Editing a nanobody against an ArsR family regulator

Our target is an ArsR family transcriptional regulator from Pseudomonas veronii.

Target sequence: MTDPMNPITLFKCLADDTRTKITMLVVSEGELCVCELTAALEMNQPKISRHLALLRSAGLLMDRRQGQWVYYRLNPDLPAWVTAVLKEVVDANQQWLETETKRLCAMNDRPINQAVCS

Starting nanobody, numbered sequentially along the chain: QVQLQESGGGLVQAGGSLRLSCAASGSITGIYRFGWYRQAPGKLRELVAAIFRRGFRLYADSVKGRFTISRDNAKNTVYLQMNSLKAEDTAVYYCNAFAFKDGEVKNYWGQGTQVTVSS

A model of the two together, with the target as the first chain:
Amino acid sequence: MTDPMNPITLFKCLADDTRTKITMLVVSEGELCVCELTAALEMNQPKISRHLALLRSAGLLMDRRQGQWVYYRLNPDLPAWVTAVLKEVVDANQQWLETETKRLCAMNDRPINQAVCS
Amino acid sequence: QVQLQESGGGLVQAGGSLRLSCAASGSITGIYRFGWYRQAPGKLRELVAAIFRRGFRLYADSVKGRFTISRDNAKNTVYLQMNSLKAEDTAVYYCNAFAFKDGEVKNYWGQGTQVTVSS
């Protein structure tokens, strides 16, 4: 029926401050769990989960389960042009995400520190 | 497939300076962020500084104005210039790199180099 990843679909999905920040953080970090996103964005978990559901249903992100935790990553089946656009957005707009990046990097229970989100 | 090797640590008196180096080798294409983290005994690892592909630099508040991160793309090396060192800067310093590869992000760490600031 649809061509789900044309430019209009992509830009409509990302026409939101929170969804754009979530997507950029996920692209930048590879994968993130809900607790990392709540810490980085200082938003409660139901709000973050609602935005993640929208990003997943649009085919932009996908989830992966590890034990009791759910991680989100960029959908590996996305067309190369979508991935290239997102990488360029991340590369060119690091200052816009400075606060969120600092919060994420300061978080003590990240997978990067051996701990899973808990 | 990126390997990171830190160097330049050591013992220095308070108020002194050190320059850390981190050489990246292997499949070095796609690195969009280098970072320096540190971990003191009994404390959690914390970000010190990061430098992004386009030159944006990020610093922990505790080191701003005293530390400078830079990179030499020809040598695939990132540096941390540490001036006006304080006893609280004593820690193991780790180099970190993030790279895009095949639609995924890979996260690499060095082995660490000890910095000890004596009074």

All the structures and binding outcomes here are computed predictions, not measurements.

We begin with V105->L, in the binder's CDR3. The predicted effect on affinity is strongly detrimental. V105 rests against the target's G30, whereas with leucine no reliable pose emerges. Perhaps a larger, purely greasy side chain fits poorly beside that loop, where acidic residues flank the glycine. The starting design remains the current lead.

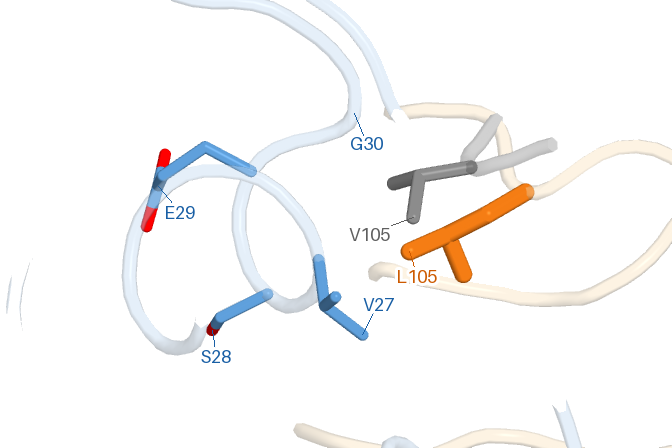
V105->L near target residues V27 to G30, with the old side chain in gray, the new one in orange and the target's residues in blue. Each close-up shows one of several predicted models, with close polar atoms joined by dashes; only those that persist from model to model count as bonds in the text.

Next is L58->Y, in CDR2, which appears from the modelling to compromise binding severely. Leucine lies along a target helix, touching E98, T101 and K102, and the tyrosine variant cannot be placed with confidence. A rigid ring may be too bulky for that spot, so we keep leucine.

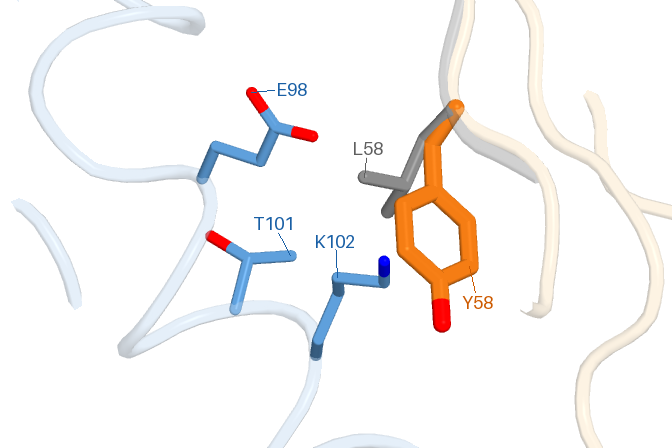
L58->Y beside the target's E98, T101 and K102.

Now take R54->K in CDR2 together with V105->Q. With these introduced, the predicted affinity rises. R54 forms a salt bridge with the target's E88 and touches D91 and A92; lysine keeps only the D91 contact. At binder position 105, where valine merely touches the target's G30, glutamine hydrogen-bonds to the backbone of E29 and E31 and leans on E31 and I112.

The pose shifts as well. The binder's Y32 trades its hydrogen bond to the target's S28 backbone for one to Q94. Its F100 leaves the target's V27 and K87, and its R33 reaches the target's C105 while coming near the like charge of R110. An amide suits exposed loop backbone, which makes glutamine a tempting explanation, but we cannot separate the two edits. Both go into the current lead.

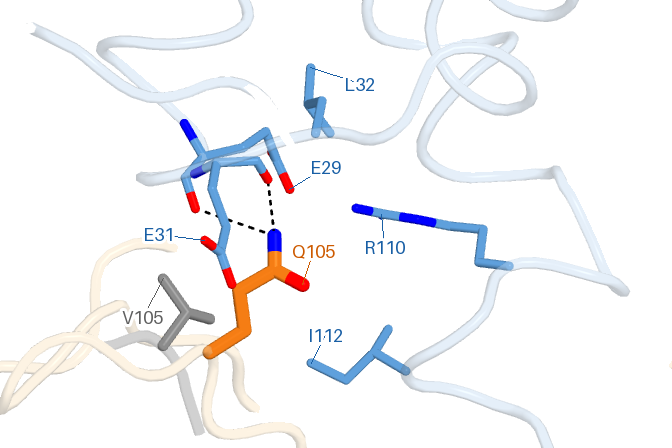
V105->Q with the target's E29, E31, L32, R110 and I112.

The next candidate combines R33->Y in CDR1 with F100->P in CDR3. For this binder, the pair is predicted to hinder binding badly. In the current lead, R33 makes a salt bridge with the target's E29, and F100 covers the target loop from E29 to E31. The variant has no dependable pose. Tyrosine removes a charge, while proline removes a ring and constrains the backbone, so either could be responsible. We take neither.

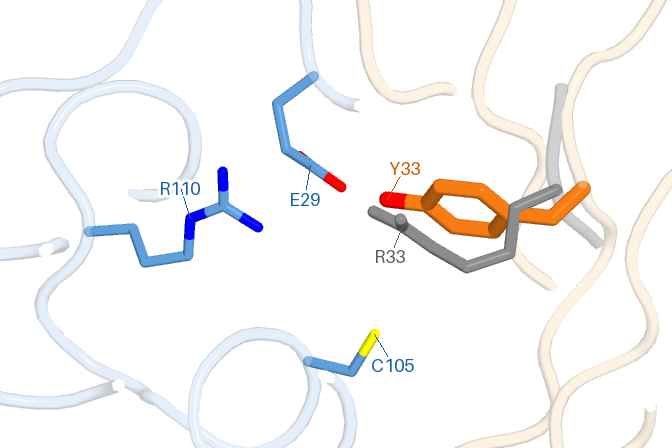
R33->Y near the target's E29, C105 and R110.

We turn to Y32->W, in CDR1. In this variant, the modelled bond with the target is stronger than in the current lead. Tyrosine touches the target's S28 and hydrogen-bonds to Q94. Tryptophan gives up that hydrogen bond but lies against S28, V90 and Q94 together. Its broader ring, now reaching a hydrophobic valine, seems to be worth more than the polar contact it replaces. W32 joins the current lead.

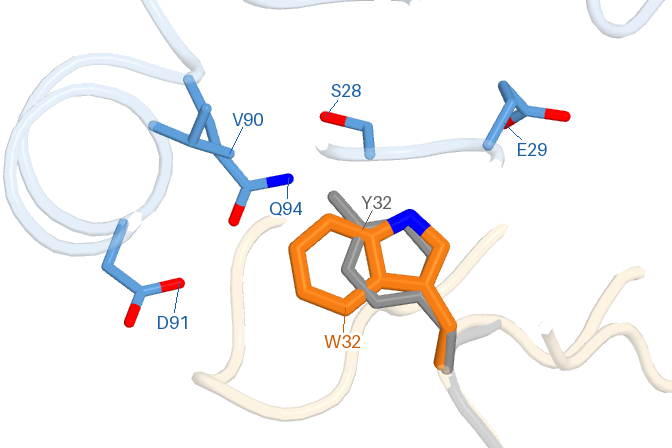
Y32->W among the target's S28, E29, V90, D91 and Q94.

Then comes F98->I, in CDR3. The expected effect on affinity is heavily detrimental. Phenylalanine spans the target's E29 and I112, two residues far apart in sequence. Isoleucine touches only E29, and the binder adopts a different pose. Being hydrophobic is apparently not enough here, and the ring's reach may be what matters. F98 stays.

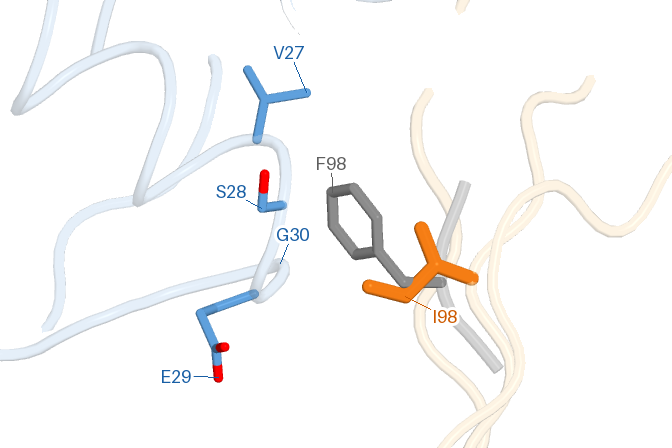
F98->I alongside target residues V27 to G30.

Consider F52->W with F56->Y, both in CDR2. According to the calculation, they appear to compromise binding greatly. The two phenylalanines sit on one target helix, F52 against Q94 and T101, and F56 against Q94, Q95 and E98. With both enlarged, no convincing pose is found. Crowding is plausible, though we cannot assign it to either ring, and the pair is set aside.

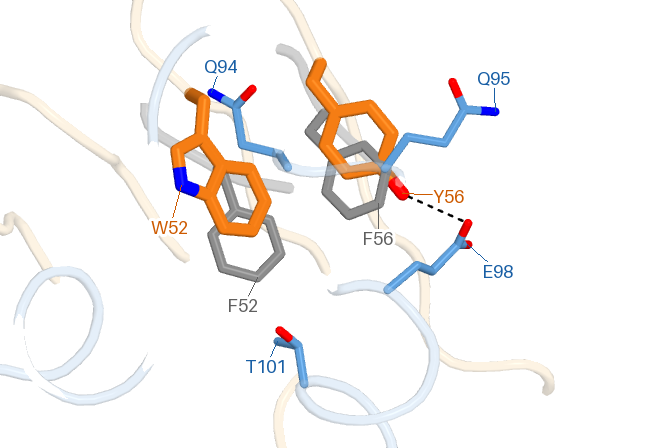
F52->W and F56->Y by the target's Q94, Q95, E98 and T101.

Now we try L58->G with the CDR3 edit N107->K. With these in place, the computed affinity falls steeply. Glycine strips away the side chain that meets the target's E98, T101 and K102. Lysine replaces an asparagine that touches the target's I112 and hydrogen-bonds to N113. The variant's placement is uncertain, and either change could explain the result. The current lead is unchanged.

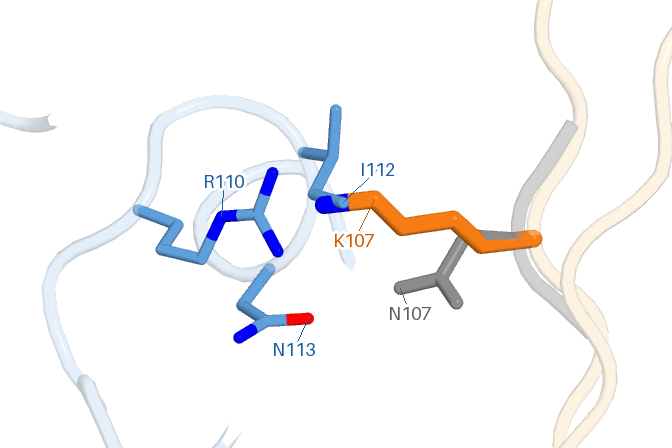
N107->K near the target's R110, I112 and N113.

Another candidate joins F52->W to L58->R. For this binder, the combination is expected to hinder binding markedly. The nanobody sits differently on the target: tryptophan keeps Q94 but loses T101, while arginine keeps T101 but loses E98 and K102. You might hope for a salt bridge from arginine to the target's E98, but none appears. Both positions cover less of the helix, and neither edit is kept.

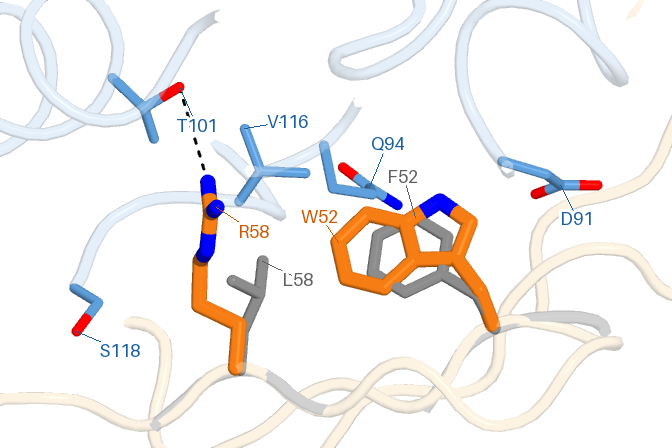
F52->W and L58->R with the target's D91, Q94, T101, V116 and S118.

Next we pair F52->W with A99->T, in CDR3. In this variant, the predicted bond is much weaker than in the current lead. Binder residue 99 has no steady target contact as either alanine or threonine, and W52 again holds the target's Q94 without T101. As the pose shifts, the binder's W32 leaves Q94 for V27, K87 and a hydrogen bond to D91, and its R33 moves away from the target's C105 and R110.

The new contacts evidently do not compensate. We might suspect the tryptophan at 52, but threonine could also alter the shape of CDR3. We pass on both.

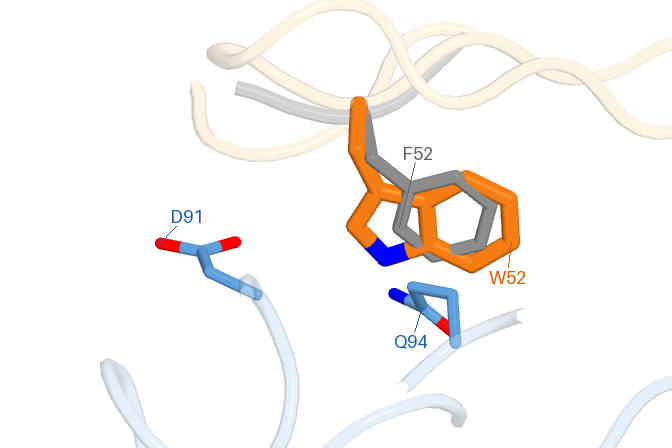
F52->W beside the target's D91 and Q94.

Then we have F56->Y with N107->I. The modelled effect on affinity is sharply detrimental. Tyrosine adds a hydroxyl to the ring lying on the target's Q94, Q95 and E98, and isoleucine cannot make asparagine's side-chain hydrogen bond to the target's N113. Without a trustworthy pose, we cannot tell which matters more. F56 and N107 remain.

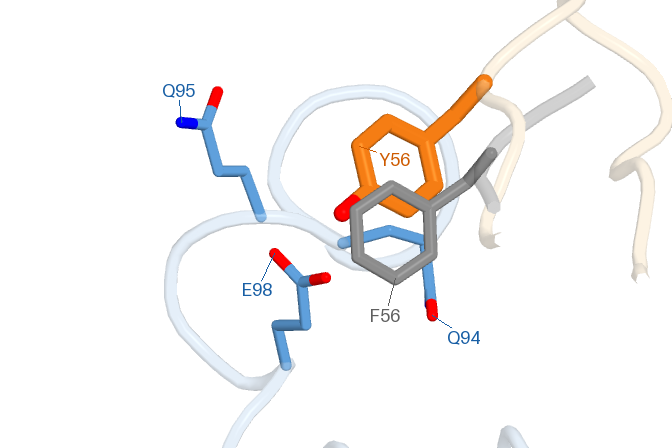
F56->Y at the target's Q94, Q95 and E98.

Now comes R33->G on its own, which appears in the prediction to compromise binding severely. Glycine can supply neither the salt bridge to the target's E29 nor the contact with C105, and the complex has no well-defined pose. It does remove a positive charge from beside the target's R110, but any relief seems small next to what is lost. Arginine stays.

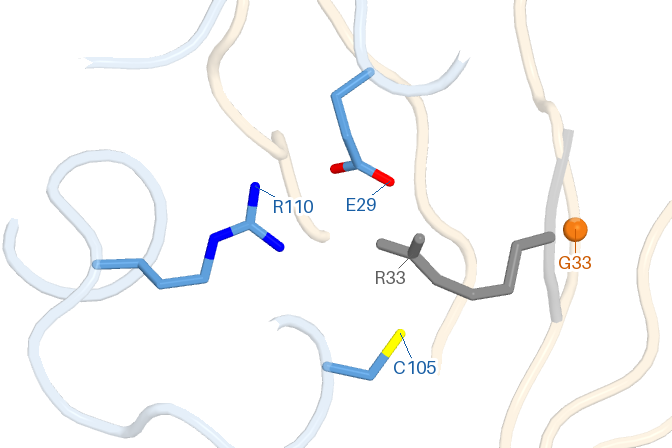
R33->G near the target's E29, C105 and R110.

The following candidate carries F52->W and the CDR3 edit E104->R. With these introduced, the predicted affinity drops a long way. This time W52 touches the target's T101 and C105 and lets go of Q94. The binder's E104 has no steady partner, whereas arginine hydrogen-bonds to the target's Q66 but approaches the positive R64. Meanwhile the binder's W32 loses S28 and Q94, and its F98 loses E29. Repulsion and disturbed packing may both contribute, and we keep neither edit.

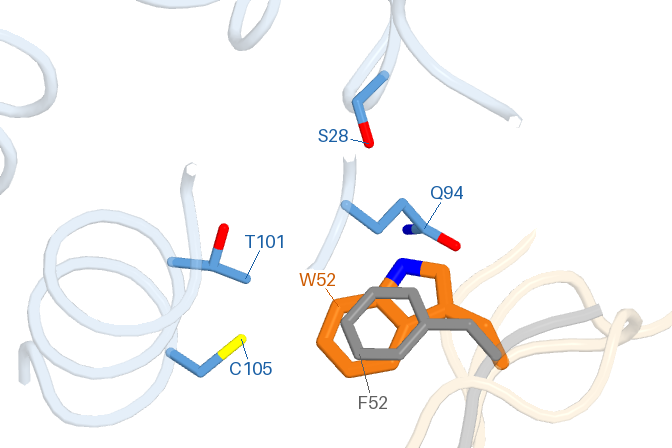
F52->W with the target's S28, Q94, T101 and C105.

What about R33->K? For this binder, it is predicted to hinder binding substantially. Lysine preserves the salt bridge with the target's E29 and adds a hydrogen bond to the S28 backbone, but it no longer touches C105, and the pose shifts. The binder's W32 exchanges the target's Q94 for V27. In the framework, L44 picks up the target's N108 and N113, but Y37 and R45 lose their hydrogen bonds to the target's C105 and N108.

So charge alone seems insufficient. Arginine's length and flat tip may help seat the whole binder, and we retain it.

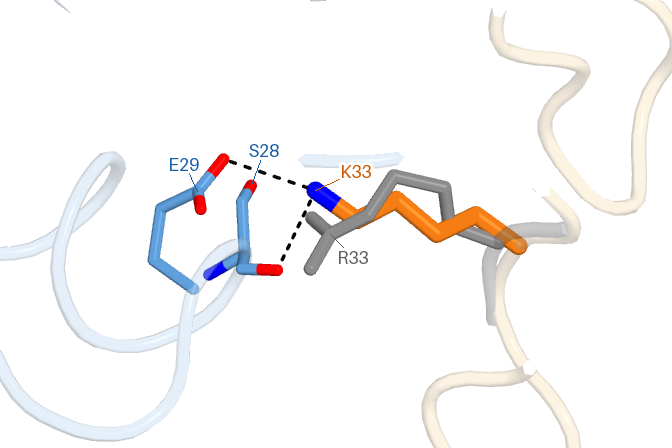
R33->K beside the target's S28 and E29.

We move to F100->G. In this variant, the computed bond is far weaker than in the current lead. Phenylalanine rests on the target's E29 and G30, while glycine makes no lasting contact. The binder's W32 also loses Q94, and its F98 loses I112. That suggests the ring supports contacts beyond its own, or that glycine leaves CDR3 too flexible. F100 is kept.

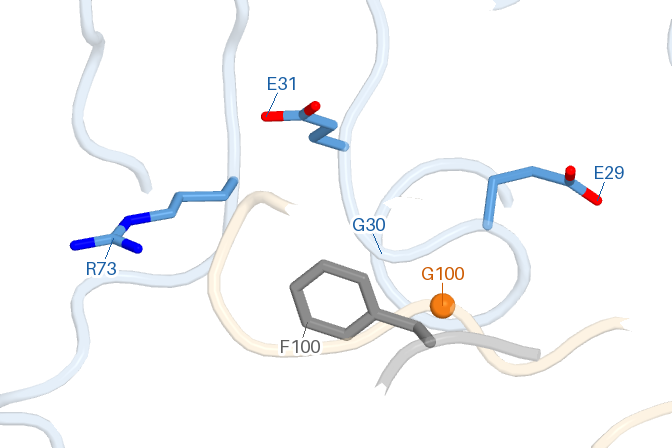
F100->G near the target's E29, G30, E31 and R73.

Now take W32->Y with N107->Y. The predicted effect on affinity is strongly detrimental. Y32 touches the target's V90 and D91 and hydrogen-bonds to D91, but lacks tryptophan's contacts with S28 and Q94. Y107 only grazes the target's E31, giving up I112 and N113. In the shifted pose, the binder's L44 gains N108 and D109 and its F100 gains L74, but its R33 loses the target's C105, and the Y37 and R45 hydrogen bonds disappear.

We have already seen the predictions prefer tryptophan to tyrosine at 32, so the reversal probably contributes, though the share due to N107->Y is unknown. Neither is adopted.

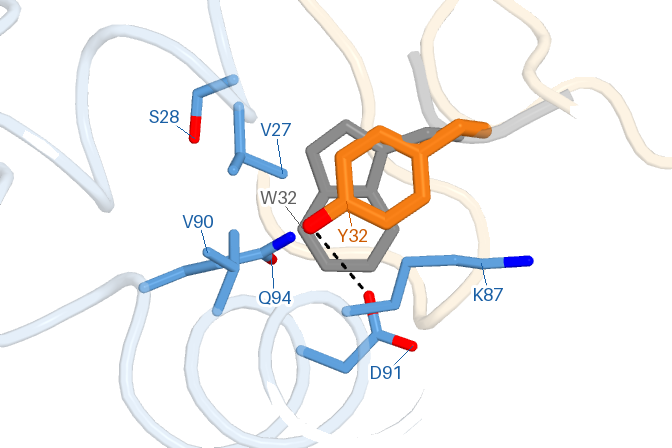
W32->Y among the target's V27, S28, K87, V90, D91 and Q94.

The best design overall therefore carries Y32->W, R54->K and V105->Q. It is predicted to bind far better than the starting nanobody, with moderate confidence in the modelled interface.

Final sequence: QVQLQESGGGLVQAGGSLRLSCAASGSITGIWRFGWYRQAPGKLRELVAAIFRKGFRLYADSVKGRFTISRDNAKNTVYLQMNSLKAEDTAVYYCNAFAFKDGEQKNYWGQGTQVTVSS

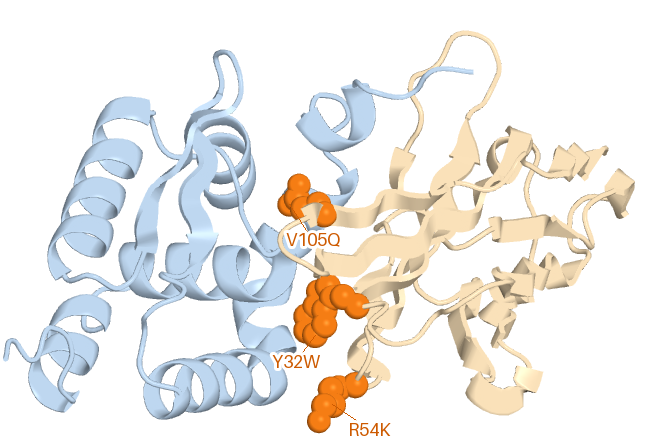
The whole final complex, with the target pale blue, the binder pale orange and the side chains that differ from the start as orange spheres.

So what does this target want? Along its helix from V90 to A106, the predictions favor well-fitted hydrophobic side chains: the binder's W32, F52, F56 and L58. Tryptophan helps at 32, but tyrosine at 58 does not, and every candidate with W52 or Y56 fares much worse, although neither is tested alone. The binder's K54 and D61 meet the target's D91 and K102, and its Y37, R45, L47 and Y59 add contacts from the target's K102 to N108.

Around the target's E29 to E31 and I112 to N113, the predictions favor arginine at binder position 33, phenylalanines at 98 and 100, and amides at 105 and 107, though the evidence for the amides comes from paired edits. They disfavor leucine at 105, smaller side chains at 33, 98 or 100, and new contacts gained at the cost of the established pose. Even keeping a salt bridge, as lysine does at 33, is not enough when the surrounding fit is lost.